# Point mutations in a minibinder against a lipocalin-like protein

The target is a lipocalin-like domain-containing protein from Alphaproteobacteria: MITRDDLIGTWRLKSWTSLKNGEPIGYPMGEDAKGQIIYSSEGRMSGFLMRTDFADQPRDKAASPDICLAYGGDFRVEGDEVIHDVDIATVPYWIGGPLIRKVVLQGKDVLLKTKPETTSSGNTYEHHLLWERIGA

The starting design is a 68-residue minibinder: MESEEERKEREAQRIFDLLEALAPFLAEPGRVRDPKKFMVDFILKRAAEYYDPDIRELVEAIVRRYYQ

Predicted starting complex, target first:
Amino acid sequence: MITRDDLIGTWRLKSWTSLKNGEPIGYPMGEDAKGQIIYSSEGRMSGFLMRTDFADQPRDKAASPDICLAYGGDFRVEGDEVIHDVDIATVPYWIGGPLIRKVVLQGKDVLLKTKPETTSSGNTYEHHLLWERIGA
Amino acid sequence: MESEEERKEREAQRIFDLLEALAPFLAEPGRVRDPKKFMVDFILKRAAEYYDPDIRELVEAIVRRYYQ
Repeated sequence: MITRDDLIGTWRLKSWTSLKNGEPIGYPMGEDAKGQIIYSSEGRMSGFLMRTDFADQPRDKAASPDICLAYGGDFRVEGDEVIHDVDIATVPYWIGGPLIRKVVLQGKDVLLKTKPETTSSGNTYEHHLLWERIGA
Repeated sequence: MESEEERKEREAQRIFDLLEALAPFLAEPGRVRDPKKFMVDFILKRAAEYYDPDIRELVEAIVRRYYQ
């Protein structure tokens, strides 16, 4: 069980790993993906995820969510989950729905896990995003 | 010792898996009219955009095997 205060702060991404049928398969935005989440005491959050080579993308191409994304909304904690009521995002289907992550505290770090999803191939995928708190 | 072809096939499989993992993270493939077509298009578009032609062709072959 976690509390809202466990999440308040500024967080830097340490790693984003994808799993296929429970086994790690690599890094969807690369081993050195950048990320930041801020959970404010006012109950709002914002977050970014970006590939480190984003600056090398063709200048005539709009950013795609698979290389650079952002989102924000209200958040609340229920049990061991954080629920994000997203109202602004670069990923259209996130807007208006709850974006739910399972929260696992790991010392000063927090691990956010997505819900497993099965694709038409029959494989089940989930994502593990490890965040370190920065600042006090 | 892994041959060059074996290494490329392993890399293509990893790329396919990561793209397939990304689709439900970034979209709702189960809510579209043709979920298999959506997955095929999602994967092939990104394989073409981000990877060398020989890796892209191998990814395309993997897509055909899973989404026939």

The site spans several target strands and the loops around them. Binder helix 1 lies across it, meeting the target's K20, I25, T119 and Y125 and the tryptophans W16 and W94. Helix 2 faces the target loop carrying K61 and D66, and the end of helix 3 reaches the target's S120 and S121.

All structures and outcomes here are computed predictions rather than measurements. Each round tests a mutation on the best design so far, called the reference.

## Round 1: R14A

The predicted grip of the R14A variant on the target loosens sharply. R14, on binder helix 1, only grazes target I25, yet with alanine there the binder cannot be placed reliably on the target. So slight a contact does not explain so large a loss. The starting design remains the reference.

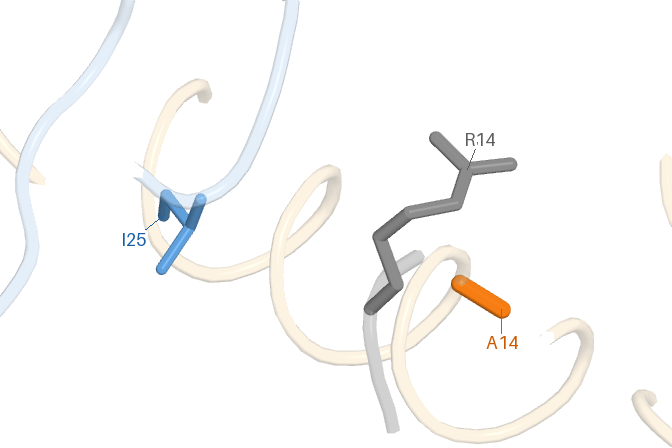
R14A laid onto the reference pose beside target I25, with the old side chain in gray, the new one in orange and the target in blue. Each close-up shows one of several predicted models, with close polar atoms joined by dashes; only those that persist from model to model count as bonds in the text.

## Round 2: L18V

L18V yields a binder predicted to be about equivalent to the reference. On helix 1, the leucine rests against target I25, G26 and P28, while the shorter valine reaches only I25. Binder E20 also gains a hydrogen bond to the backbone of target S121. A smaller hydrophobic side chain seems adequate here but brings no advantage, so L18 stays.

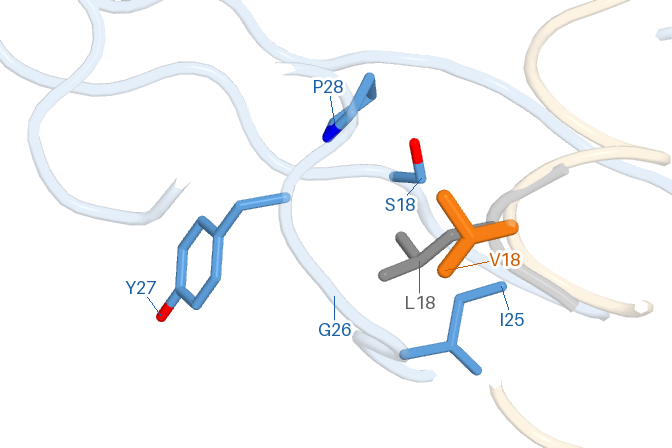
L18V with target S18, I25, G26, Y27 and P28.

## Round 3: R14L

R14L is predicted to make a much worse binder. Leucine is hydrophobic and favors helices, but putting it in place of the arginine near target I25 again leaves no dependable binding pose. Since alanine fares similarly, arginine's charge or length may matter in a way the contacts do not show. R14 is retained.

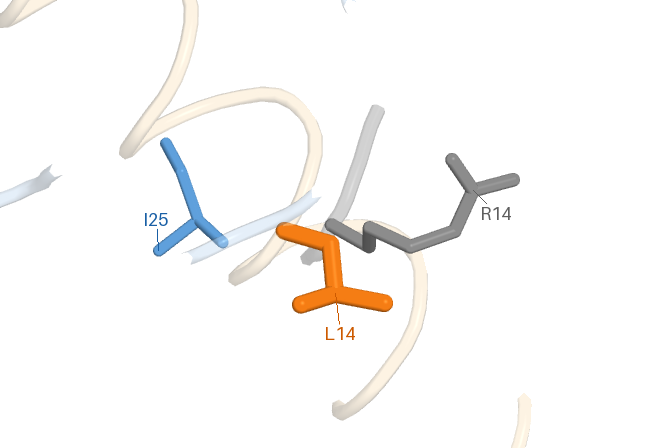
R14L superimposed on the reference pose, next to target I25.

## Round 4: A27L

The A27L variant is modelled as a weaker binder than the reference. A27, at the end of binder helix 1, makes only glancing contact with target Y93, whereas leucine packs against it. Added packing does not account for a loss, though the larger side chain may be awkward to fit where the helix ends. The alanine stays.

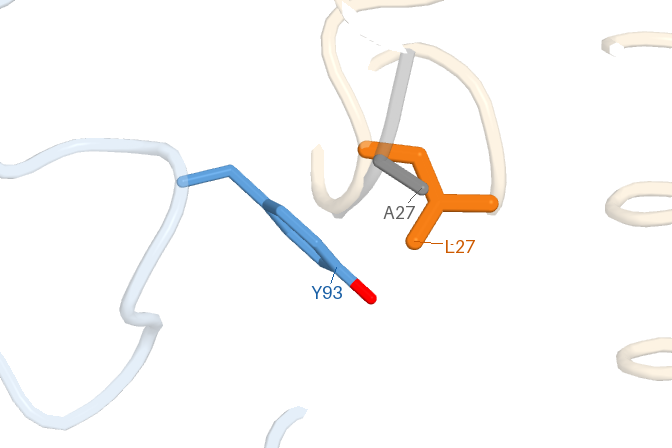
A27L beside target Y93.

## Round 5: R46D

R46D leaves the binder's computed hold on the target looser than that of the reference. R46, on helix 2, lies against target D66 and forms a salt bridge with it. Aspartate only skims target S64 and D66, and binder L26 loses its own contact with D66 while gaining a backbone hydrogen bond to target W94. The likely cost is trading an attractive charge pair for neighboring acids. The mutation is dropped.

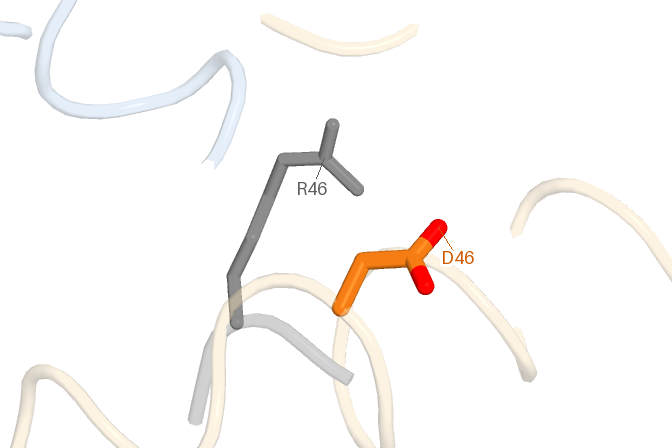
R46D with the earlier binder laid onto the new pose, and no target residue near enough to draw.

## Round 6: R46K

Under R46K, the interface is expected to become stronger. Lysine preserves both the packing and the salt bridge with target D66, which fits a preference for positive charge here.

The contacts do not show why lysine outdoes arginine. Binder E20 gains a hydrogen bond to the backbone of target S121, but that bond also appears with L18V, without benefit. R46K is carried forward, and this variant becomes the reference.

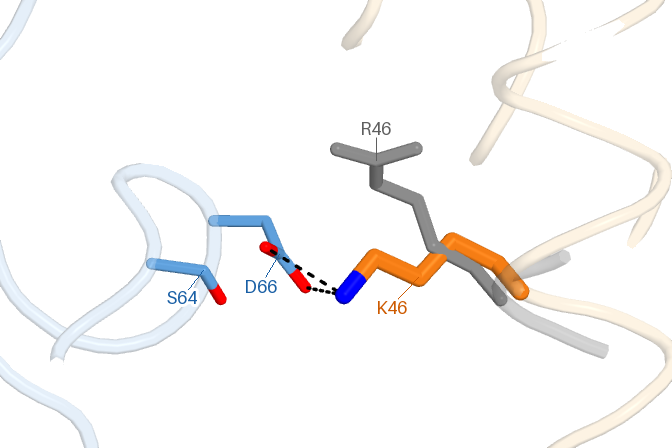
R46K with target S64 and D66.

## Round 7: E20M

With E20M, the modelled grip on the target slackens greatly. E20, on binder helix 1, hydrogen-bonds to target T119, S121 and Y125 and packs against T119 and Y125. Methionine keeps only the packing against Y125.

Elsewhere, binder P29 loses contact with target E117, and binder R31 loses its bonds to the backbone of target Y93 and I95. New contacts, including a hydrogen bond from binder D17 to target Y125, do not compensate. The target's cluster of hydroxyl groups probably needs a good hydrogen-bond acceptor, so E20 stays.

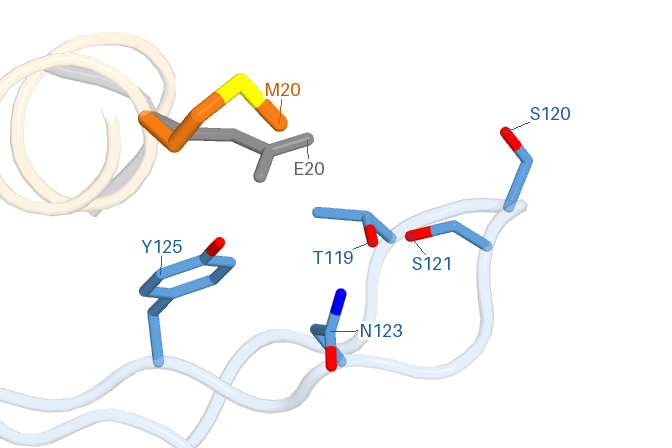
E20M among target T119, S120, S121, N123 and Y125.

## Round 8: R31G

R31G gives a binder whose predicted affinity roughly matches the reference. From the loop after helix 1, R31 leans on target Y93 and hydrogen-bonds to the backbone of Y93 and I95. Glycine gives up nearly all of this.

The rest of the loop adjusts: binder E28 gains a backbone hydrogen bond to target W94, and binder P29 trades target E117 for W94 and G97. These contacts may offset the missing side chain. The reference keeps R31.

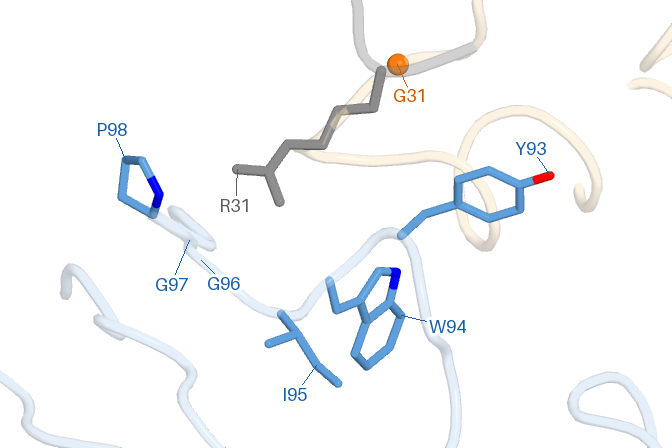
R31G alongside the target stretch from Y93 to P98.

## Round 9: P24V

P24V is predicted to make a better binder. P24, on binder helix 1, contacts target E117, and valine keeps that contact while also reaching target Y125. Binder F16 now rests on target S121, and binder Y50 hydrogen-bonds to target D66. The bond from binder E20 to the target S121 backbone is lost, as is the one from the binder F25 backbone to target W94.

The gain may come from nonpolar packing against Y125, from freeing the helix of proline's constraints, or from both. P24V joins R46K in the reference.

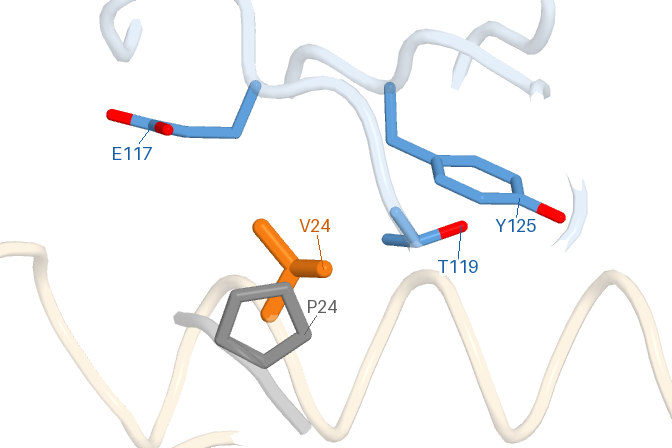
P24V with target E117, T119 and Y125.

## Round 10: F16K

The F16K variant is computed to bind more weakly than the reference. The phenylalanine, on binder helix 1, sits against target S121, whereas lysine only brushes target N123 and Y125. Binder M39 and Y67 gain contacts with target T119 and S121 respectively, without making up the difference. A broad ring may suit this edge of the site better than a flexible, charged chain. F16 is kept.

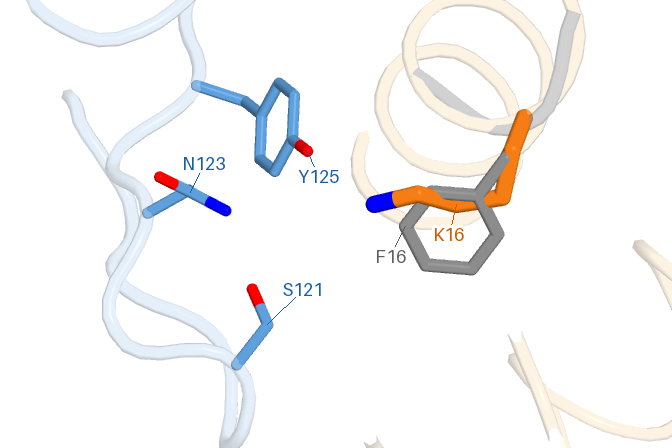
F16K near target S121, N123 and Y125.

## Round 11: Y66E

Y66E leaves the predicted hold on the target about as it was. Y66, on binder helix 3, packs against target S121, which glutamate hardly reaches. Binder Y67 shifts from target S120 to S121, binder F16 comes off S121, and binder E20 adds a hydrogen bond to target N123. The neighboring tyrosine may be covering for the lost ring. The mutation is not adopted.

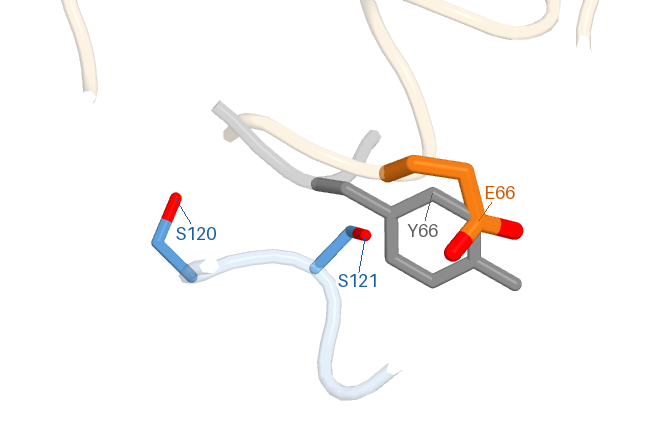
Y66E with target S120 and S121.

## Round 12: E20L

Under E20L, the modelled interface becomes weaker. Leucine retains the glutamate's packing against target T119 and Y125 but cannot form its hydrogen bonds. Binder D17 again picks up a bond to target Y125, and binder F16 loses target S121. The loss is smaller than with methionine, though against a different reference, and both results suggest that packing alone is insufficient here. E20 remains.

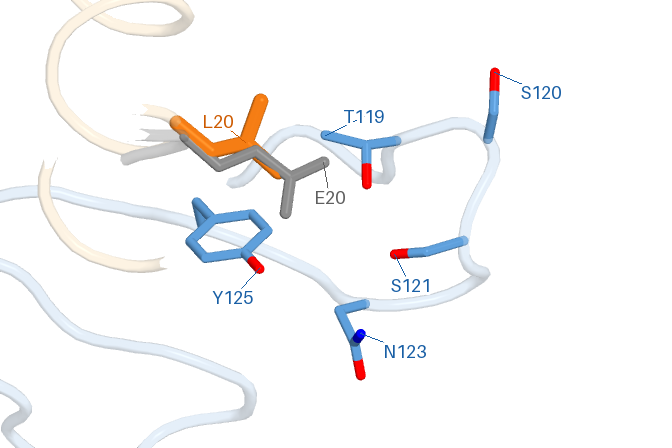
E20L facing target T119, S120, S121, N123 and Y125.

## Round 13: Y50R

With Y50R, the predicted grip neither tightens nor loosens appreciably. On binder helix 2, the tyrosine's hydrogen bond to target D66 gives way to a salt bridge with the same residue. The arginine also lands near target R51, another positive charge, so attraction and repulsion may roughly cancel. Y50 stays.

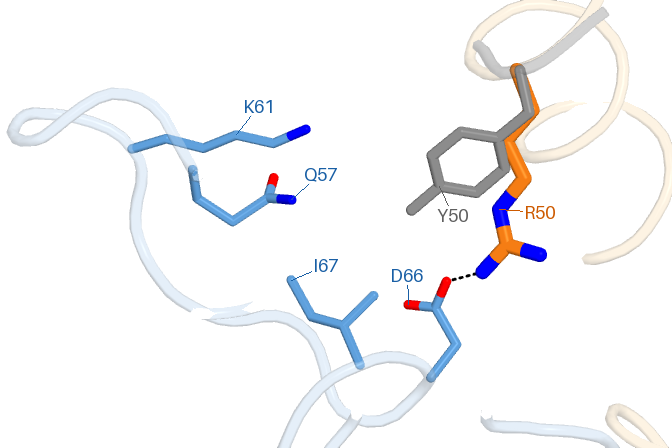
Y50R with target Q57, K61, D66 and I67.

## Round 14: E20D

E20D yields a binder expected to be looser than the reference. Aspartate keeps the charge and still hydrogen-bonds to target T119, S121 and Y125, but it no longer packs against T119. Binder F16 loses target S121, while binder V24 and Y67 gain contacts with target T119 and S121 respectively.

Together with the methionine and leucine results, this suggests that the position needs both a carboxylate and the reach to pack while bonding. Glutamate offers both and is retained.

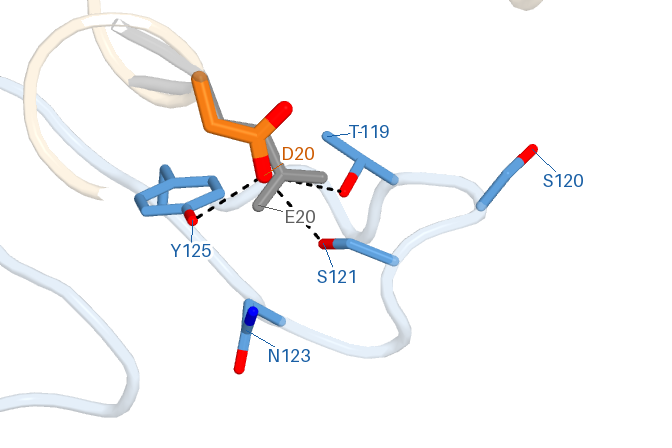
E20D beside target T119, S120, S121, N123 and Y125.

## Round 15: D17A

D17A comes out as a far worse binder in the prediction. D17, on binder helix 1, lies against target K20 and forms a salt bridge with it. Alanine cannot make that charge pair, and no reliable arrangement of the complex emerges. The salt bridge plausibly helps position the helix on the target's strands. D17 stays.

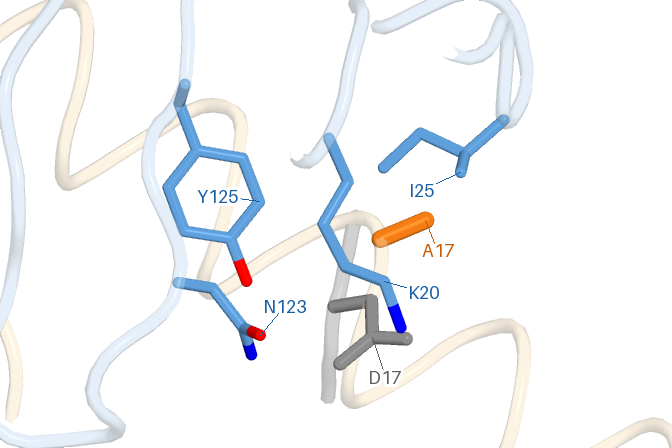
D17A overlaid on the reference pose, with target K20, I25, N123 and Y125.

## Round 16: Y67Q

The Y67Q variant is predicted to be a weaker binder than the reference. Y67, near the end of binder helix 3, rests on target S120, whereas glutamine finds no lasting contact. Binder F16 also loses target S121, although binder M39 gains target T119. The aromatic ring probably helps seat helix 3 against this loop, and it is kept.

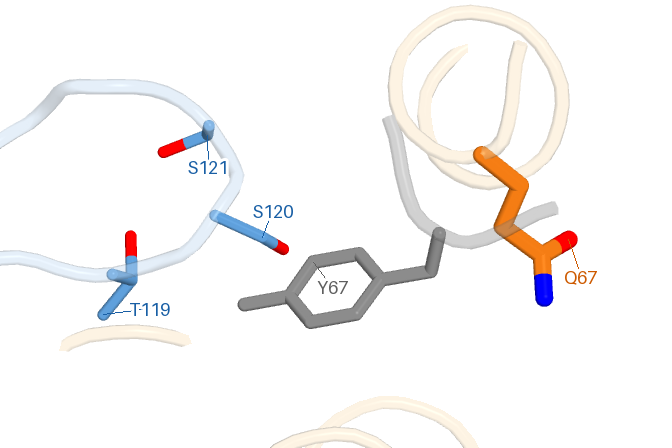
Y67Q near target T119, S120 and S121.

## Final design: P24V+R46K

The best design overall is P24V+R46K, predicted to bind far better than the starting design and with a confidently modelled interface.

Final sequence: MESEEERKEREAQRIFDLLEALAVFLAEPGRVRDPKKFMVDFILKKAAEYYDPDIRELVEAIVRRYYQ

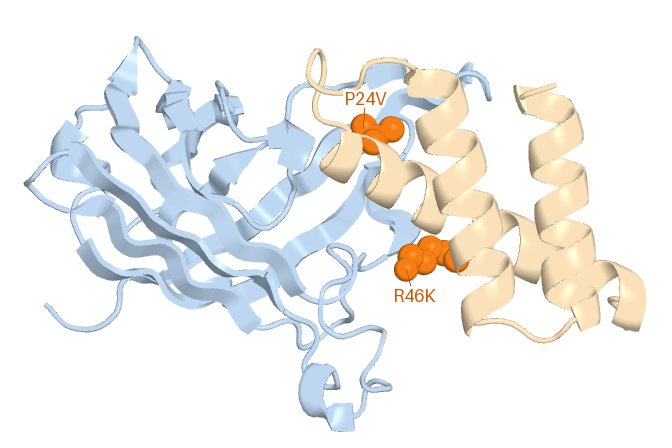
The whole final complex, with the target in pale blue, the binder in pale orange and the P24V+R46K side chains as orange spheres.

## What this target wants from a binder

The predictions favor an interface carried by helix 1, with glutamate at binder position 20 for the hydroxyls of target T119, S121 and Y125, and aspartate at 17 for target K20. They prefer valine to proline at 24, beside target E117 and Y125, and they favor arginine at 14 for reasons the contacts leave open. Binder A21, L22, F25 and L26 add nonpolar packing, but their importance is untested.

On helix 2, the predictions favor a positive charge at 46 opposite target D66, with lysine ahead of arginine. Around target S120 and S121, they favor keeping the binder's aromatic F16 and Y67. Binder positions 18, 31, 50 and 66 each tolerate the substitution tried, without gain.

For predicted binding, the changes to avoid are a nonpolar or shorter side chain at 20, an acid at 46, loss of the charged residue at 14 or 17, a flexible polar chain at 16 or 67, and leucine in place of the small alanine at 27.